The binder covers a patch of helices, loops and a little strand on a nuclear transport factor 2 family protein from Eubacteriales. This surface mixes hydrophobic side chains with charged ones, and the 90-residue minibinder meets it mainly through its first and third helices. All structures here are predicted, and every verdict on binding is computed from them rather than measured.

Target sequence: MEKKIEEIIREFFQAYERGDLVGMYACLTTDFQRRVPLNYFRINDRYKQEIGLLKSVGTISISSDYKTACADVEVTVNNKDTIMGLALEKDFGEWRILPESVFN

Starting binder: NYSKRLRRAIVRVMKVTLDQLKILYSDIKFKDKKEKKKAKKLLKDFKKEYKKLKKSADKDDDEKFQQRLIVAKIIASELFFLLMQILAEN

Computed backbone of the complex, before any changes:
Amino acid sequence: MEKKIEEIIREFFQAYERGDLVGMYACLTTDFQRRVPLNYFRINDRYKQEIGLLKSVGTISISSDYKTACADVEVTVNNKDTIMGLALEKDFGEWRILPESVFN
Amino acid sequence: NYSKRLRRAIVRVMKVTLDQLKILYSDIKFKDKKEKKKAKKLLKDFKKEYKKLKKSADKDDDEKFQQRLIVAKIIASELFFLLMQILAEN
């Protein structure tokens, strides 16, 4: 379970690193995908903000009902390391990242 | 390189995108027959490329999947911008 959460986080940041907006979007919650169509996501400057390069996935905390999770991730932005807290939820048996925990 | 899980997720994203573009196309009142024909052709082409993309996701050939995805993204973007331009003119 924690390995699947780590896997989706790594896939998201790998897509980000290669500039792959479709890959990033596919890692986000289905509720977000319903509200924000792919083509809006691809052109809106809000989703082009600098997130940072993933350095490590730290502590993963899973809710007692196994439907939500939090992950501490270390990212590097301009050679400065910082910790960001990711929120995740389980959509149709698959973990997805809540965009509000990534984009301001 | 996409994992098999991510390829399947992308196919689902493209299916949702296709369905949204079908709805938008059906809701637009086209004033220009040439524009309607262009939009209809793009929608038909996107549906065709979606089917190819979905088929390639089941095979362990990430290079082919990525090539299909590039084509699908281009058609979807072109159709989206055409429909949004027409909607803004109305």
């Amino acid at each position: 379970m924690e390995k699947k959460i780590e896997e989706i986080i790594r896939e998201f940041f790998q897509a980000y690193e290669r500039g792959d907006l479709v890959g990033m979007y596919a890692c986000l919650t289905t509720d977000f995908q319903r509200r924000v169509p792919l083509n809006y996501f691809r052109i809106n400057d809000r989703y082009k903000q600098e997130i940072g390069l993933l350095k490590s996935v730290g502590t993963i905390s899973i809710s007692s009902d196994y439907k939500t999770a939090c992950a501490d991730v270390e990212v590097t932005v301009n050679n400065k390391d910082t910790i960001m807290g990711l929120a995740l939820e389980k959509d149709f048996g698959e973990w997805r990242i809540l965009p509000e925990s990534v984009f301001n | 390189n996409y994992s098999k899980r991510l390829r399947r997720a992308i196919v689902r994203v493209m299916k949702v995108t296709l369905d949204q573009l079908k709805i938008l196309y059906s809701d637009i009142k086209f004033k220009d027959k040439k524009e309607k024909k262009k939009a209809k052709k793009l929608l038909k082409d996107f549906k065709k490329e979606y089917k190819k993309l979905k088929k390639s996701a089941d095979k362990d050939d990430d290079e082919k999947f990525q090539q299909r995805l590039i084509v699908a993204k281009i058609i979807a973007s072109e159709l989206f911008f055409l429909l949004m331009q027409i909607l803004a003119e109305n």

Each mutant is made from the current lead, the best design so far.

## L6M

Binder Leu6, in the first helix, rests against target Glu11. Does L6M raise, lower or preserve predicted binding?

It raises it, and this mutant becomes the current lead. Methionine keeps that contact and adds target Gly23 and Cys27, probably because its flexible, unbranched chain reaches farther.

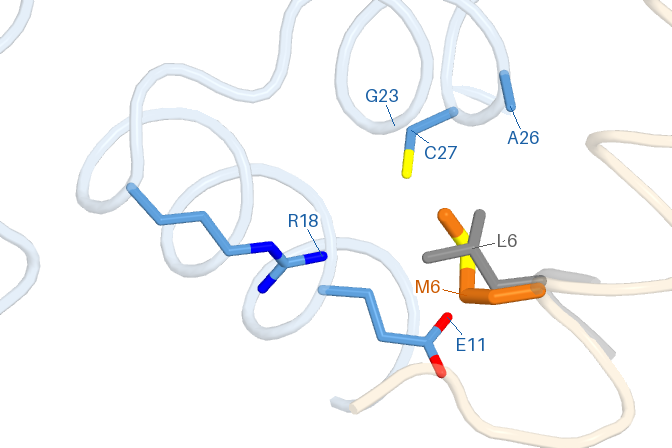
L6M, with the old side chain gray, the new one orange, and target residues including Glu11, Gly23 and Cys27 blue. These views use one predicted model apiece and draw its polar contacts as dashes; some don't hold up in repeat predictions, and the text doesn't count them.

## A9R

One turn along, binder Ala9 only grazes target Ala26 and Arg96. With A9R, would the modelled complex be more or less stable?

More stable, so the swap stays. Arginine lies against target Ile8, Ala26 and Arg96 and forms salt bridges to Glu11 and Glu94. These likely outweigh repulsion from Arg96 and binder Met6's lost contact with target Gly23.

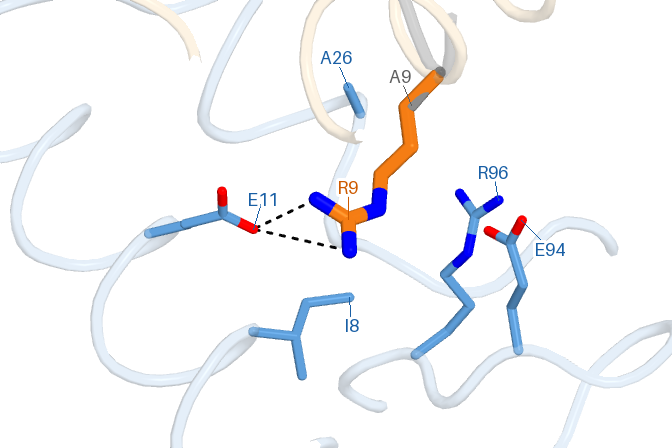
A9R among target Ile8, Glu11, Ala26, Glu94 and Arg96.

## M6I, R12K and F81I

Binder Met6 touches target Glu11 and Cys27, Arg12 pairs with target Glu94, and third-helix Phe81 meets target Ile43. How do M6I, R12K and F81I together look for binding?

Very poor: predicted binding drops sharply. Ile6 loses target Cys27, Lys12 hardly reaches its partner, and Ile81 makes no lasting contact. The losses may add up, but no single swap can be blamed.

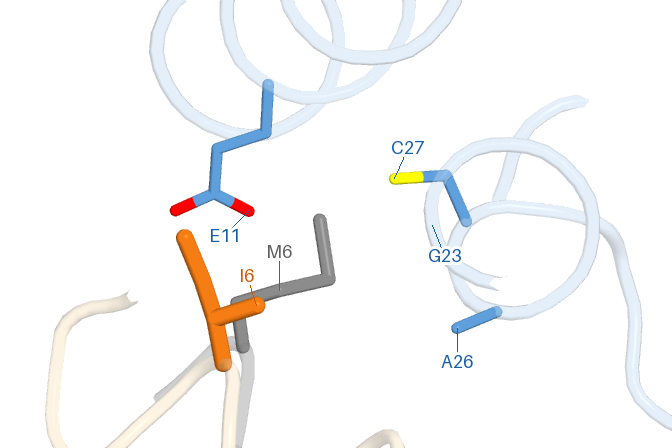
M6I beside target Glu11, Gly23, Ala26 and Cys27.

## L83F

Binder Leu83, in the third helix, has no consistent target contact. What does L83F do to the predicted interaction?

Nothing notable. Phenylalanine finds no partner either, so its ring presumably adds nothing to the interface, and leucine stays.

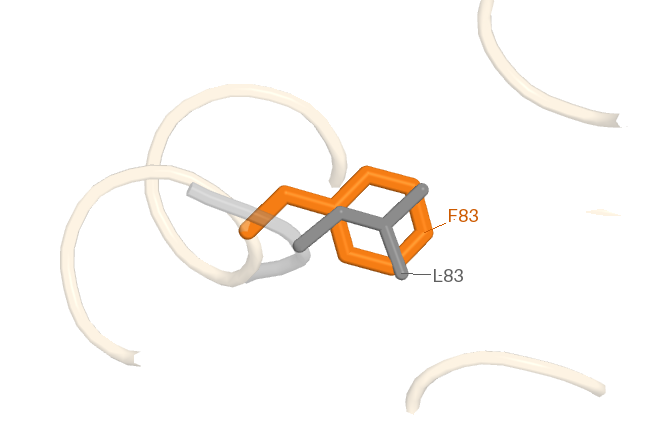
L83F, with no target residue close enough to draw.

## T17I

Binder Thr17, in the first helix, brushes target Leu38 and Asn39. How does T17I change predicted binding?

It erodes it severely, and the binder can no longer be placed reliably. Replacing a hydroxyl with a larger hydrocarbon group may crowd this spot, though there are no contacts to confirm it.

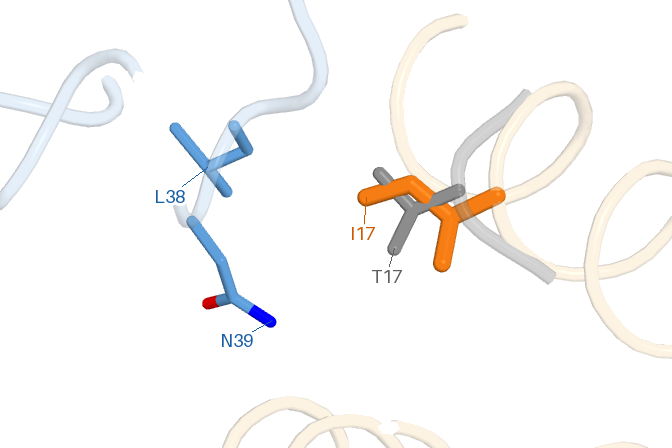
T17I near target Leu38 and Asn39.

## V13L

Binder Val13, also in the first helix, sits against target Tyr25 and Ala26. Does V13L raise, lower or preserve predicted binding?

It lowers it greatly. Leucine adds target Leu38, but other binder residues lose their hold on target Cys27, Ile8 and Gln33. The longer side chain may nudge the helix out of position.

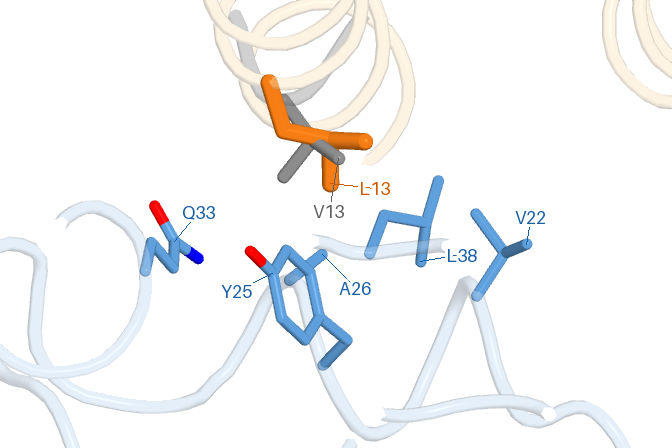
V13L with target Tyr25, Ala26, Gln33 and Leu38.

## Y2F

Tyr2, in the binder's opening loop, leans on target Asp20 and hydrogen-bonds to it. Would Y2F make the modelled complex more or less stable?

Much less stable. Phenylalanine still touches Asp20 but lacks the hydroxyl for the hydrogen bond, the likeliest cause. Binder Gln20 also loses its bond to the backbone of target Gln33.

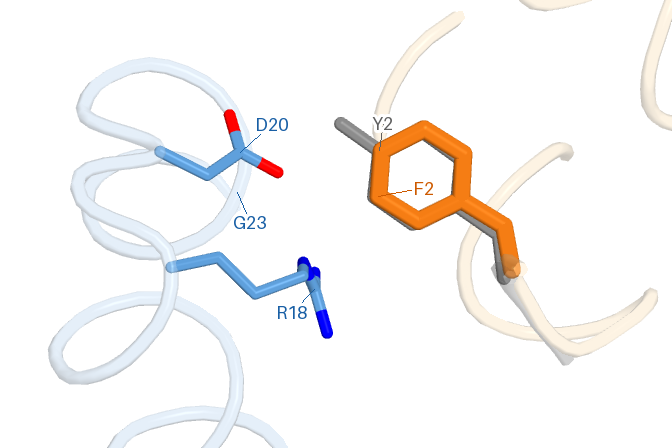
Y2F beside target Arg18, Asp20 and Gly23.

## R12L, V13I and Q20L

Binder Arg12 pairs with target Glu94, Val13 covers target Tyr25 and Ala26, and Gln20 hydrogen-bonds to the target backbone at Gln33 and Arg34. How do R12L, V13I and Q20L look?

Very poor: predicted binding deteriorates badly, with no dependable arrangement of the complex. Lost polar groups or extra bulk at position 13 could be responsible.

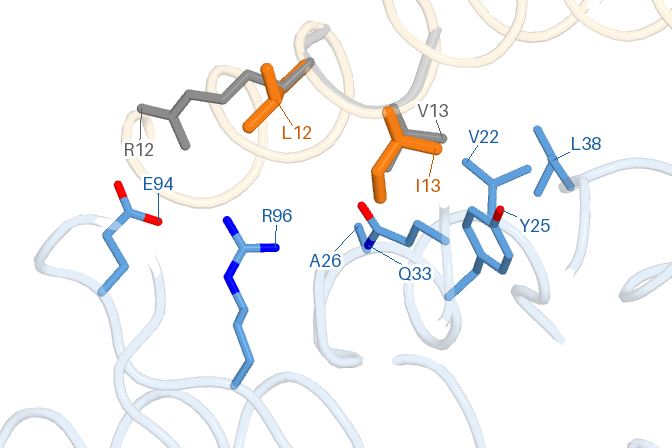
V13I and R12L laid onto the current lead's pose, near target Tyr25, Ala26, Glu94 and Arg96.

## R5I

Early in the first helix, binder Arg5 forms a salt bridge with target Glu7, close to target Lys4. What does R5I do to the interaction?

Little; the predicted interaction holds, and the swap is not kept. Isoleucine has no regular partner, so losing an attraction and a repulsion together may roughly cancel.

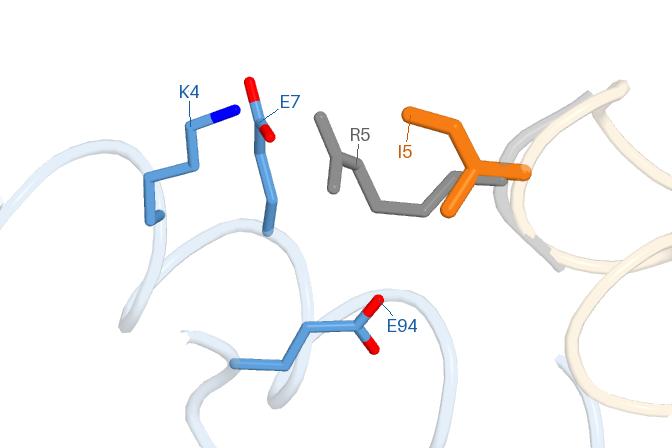
R5I near target Lys4, Glu7 and Glu94.

## R12K

Binder Arg12 pairs with target Glu94 but also lies near the target's positive Arg96. How does R12K alone change predicted binding?

It leaves it about as is. Lysine makes no lasting contact, suggesting that a salt bridge so near a like charge is worth little.

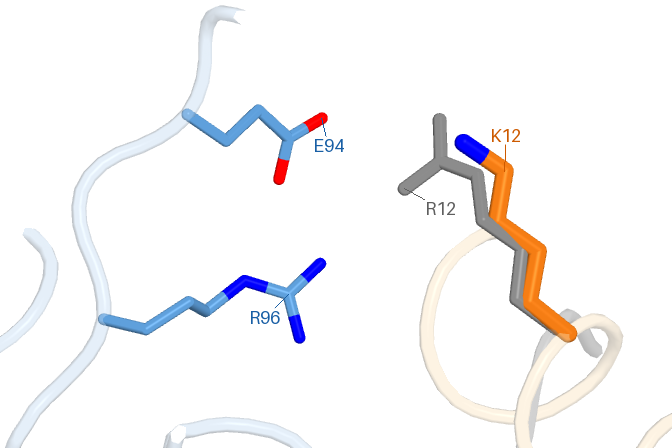
R12K with target Glu94 and Arg96.

## F81L

Binder Phe81 rests on target Ile43. Does F81L raise, lower or preserve predicted binding?

It preserves it. Leucine gives up that contact, and binder Gln20 loses its bond to target Gln33, so neither seems essential. The current lead stands.

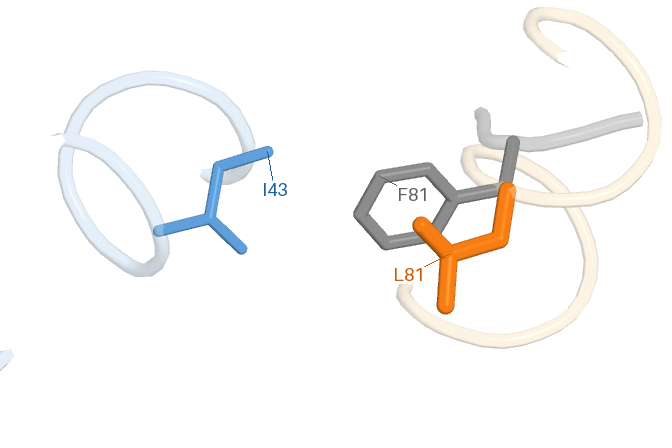
F81L beside target Ile43.

## F80Y

In the third helix, binder Phe80 lies against target Asn39 and Tyr40. With F80Y, would the modelled complex be more or less stable?

About equally stable. Tyrosine keeps Asn39 and loses Tyr40, and its hydroxyl finds no hydrogen bond to the target. Either ring appears adequate, and phenylalanine stays.

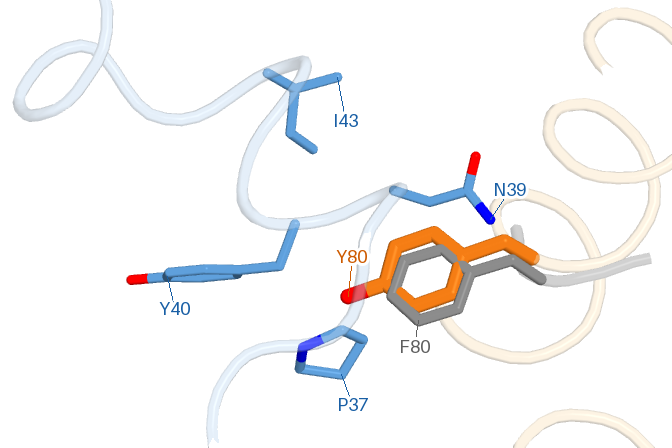
F80Y among target Pro37, Asn39, Tyr40 and Ile43.

## V13I, A76Y and F80K

Binder Val13 meets target Tyr25 and Ala26, Ala76 skims target Asn39, and Phe80 covers target Asn39 and Tyr40. How do V13I, A76Y and F80K look?

Very poor: predicted binding falls steeply, and the binder's placement becomes uncertain. Crowding at position 13 or 76, or trading a ring for a charge, might each contribute.

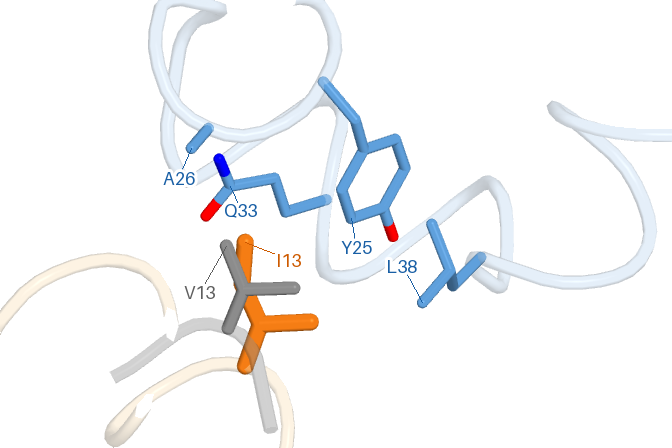
V13I near target Tyr25, Ala26, Gln33 and Leu38.

## R12G

R12G removes the binder side chain that pairs with target Glu94 beside Arg96. What does it do to the predicted interaction?

Nothing notable, and the current lead is unchanged. Glycine has no steady partner, further evidence that this side chain is dispensable.

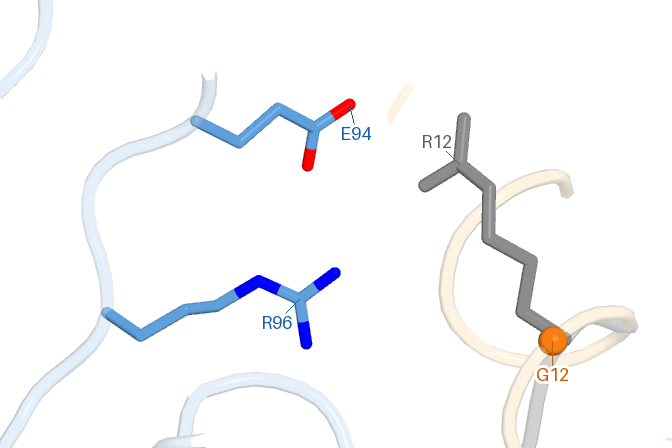
R12G beside target Glu94 and Arg96.

## I10W, R12Y and T17I

Binder Ile10 sits on target Val22, Arg12 pairs with target Glu94, and Thr17 grazes target Leu38 and Asn39. How do I10W, R12Y and T17I change predicted binding?

They erode it severely, leaving no trustworthy model of the complex. T17I did that alone, so the two aromatic swaps cannot be judged.

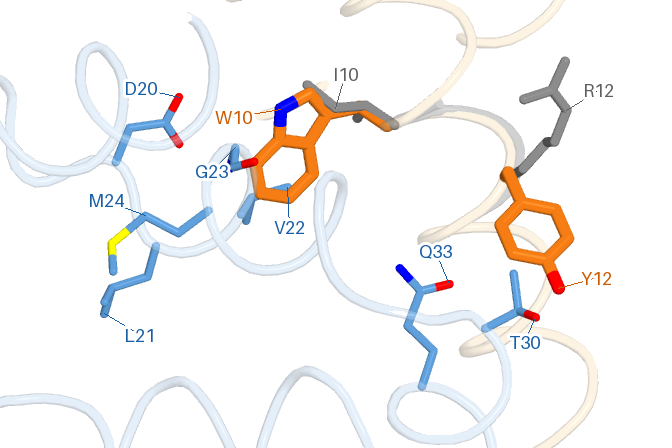
I10W and R12Y laid onto the current lead's pose, with target Asp20, Val22, Gly23 and Gln33.

## I10V, R12K and T17V

The same binder positions, facing target Val22, Glu94 and the Leu38–Asn39 pair, now take I10V, R12K and T17V. Is predicted binding raised, lowered or preserved?

Lowered. Val10 keeps target Val22 and Val17 settles on target Leu38, but Lys12 loses the salt bridge, and binder Met14 and Gln20 lose contacts with target Leu38 and Gln33. Since R12K alone is neutral, suspicion falls on one or both valines.

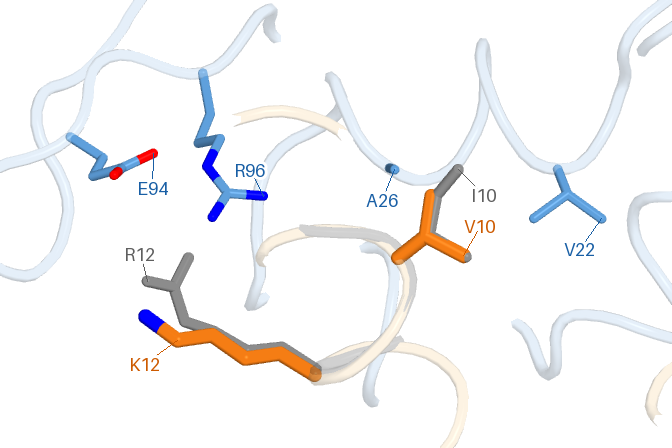
I10V and R12K with target Val22, Ala26, Glu94 and Arg96.

## T17P

Binder Thr17 lightly touches target Leu38 and Asn39. Would T17P make the modelled complex more or less stable?

Far less stable, with no reliable binding position. Proline cannot donate a backbone hydrogen bond and probably distorts the first helix.

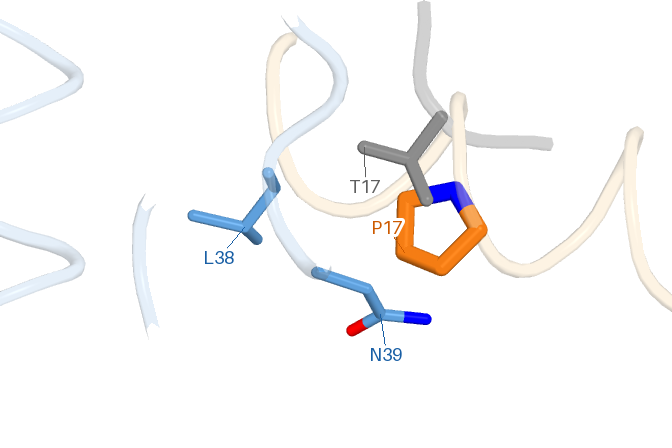
T17P near target Leu38 and Asn39.

## K4A, I28L and A76N

Binder Lys4, in the first helix, and Ile28, in a loop, have no regular target partners, while third-helix Ala76 just reaches target Asn39. How do K4A, I28L and A76N look?

Promising: predicted binding improves, and all three are kept. Asn76 hydrogen-bonds to target Asn39 and binder Phe80 gains target Ile43, although contacts with target Ile8 and Leu38 from binder Arg9 and Met14 disappear, as does Arg12's salt bridge. The new hydrogen bond is a plausible cause, but A76N is not tested alone.

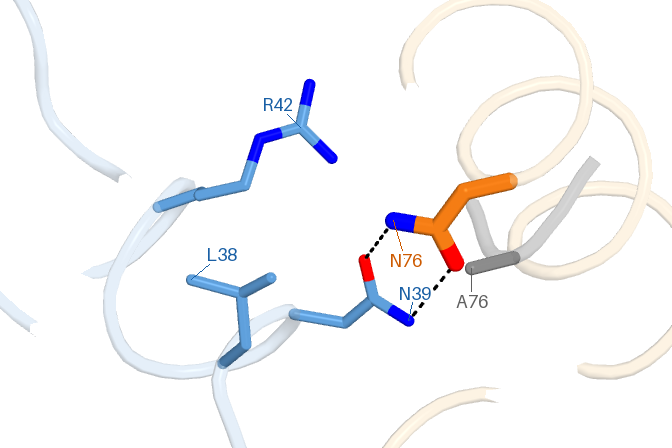
A76N with target Leu38, Asn39 and Arg42.

## What this target wants

The best design carries K4A, L6M, A9R, I28L and A76N, and its confidently modelled interface is predicted to bind far better than the starting one.

Final binder: NYSARMRRRIVRVMKVTLDQLKILYSDLKFKDKKEKKKAKKLLKDFKKEYKKLKKSADKDDDEKFQQRLIVAKIINSELFFLLMQILAEN

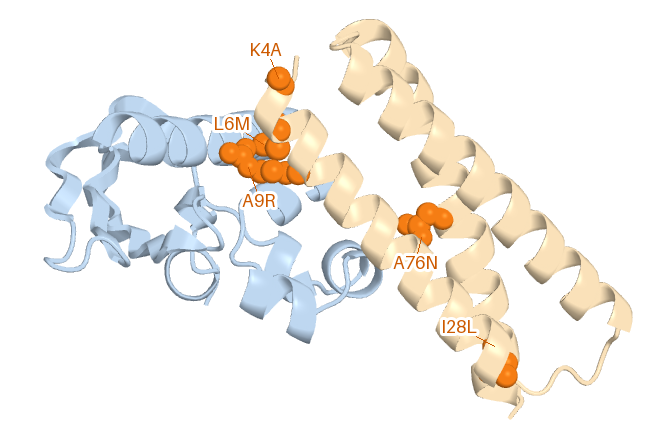
The final complex, with the target pale blue, the binder pale orange and side chains that differ from the start as orange spheres.

The predictions favor a binder anchored by its opening loop and first helix: tyrosine at 2 to hydrogen-bond with target Asp20, methionine at 6 to reach target Cys27, and arginine at 9 to bridge target Glu11 and Glu94. Binder Ile10 and Val13 supply compact hydrophobic cover for target Val22, Tyr25 and Ala26. On the third helix, an aromatic ring at 80 and probably asparagine at 76 suit the area around target Asn39.

Binder positions 5, 12, 81 and 83 tolerate the single swaps tried. The predictions argue against removing the hydroxyl at 2, enlarging Val13 or replacing Thr17, whose light contacts hide a sensitive position.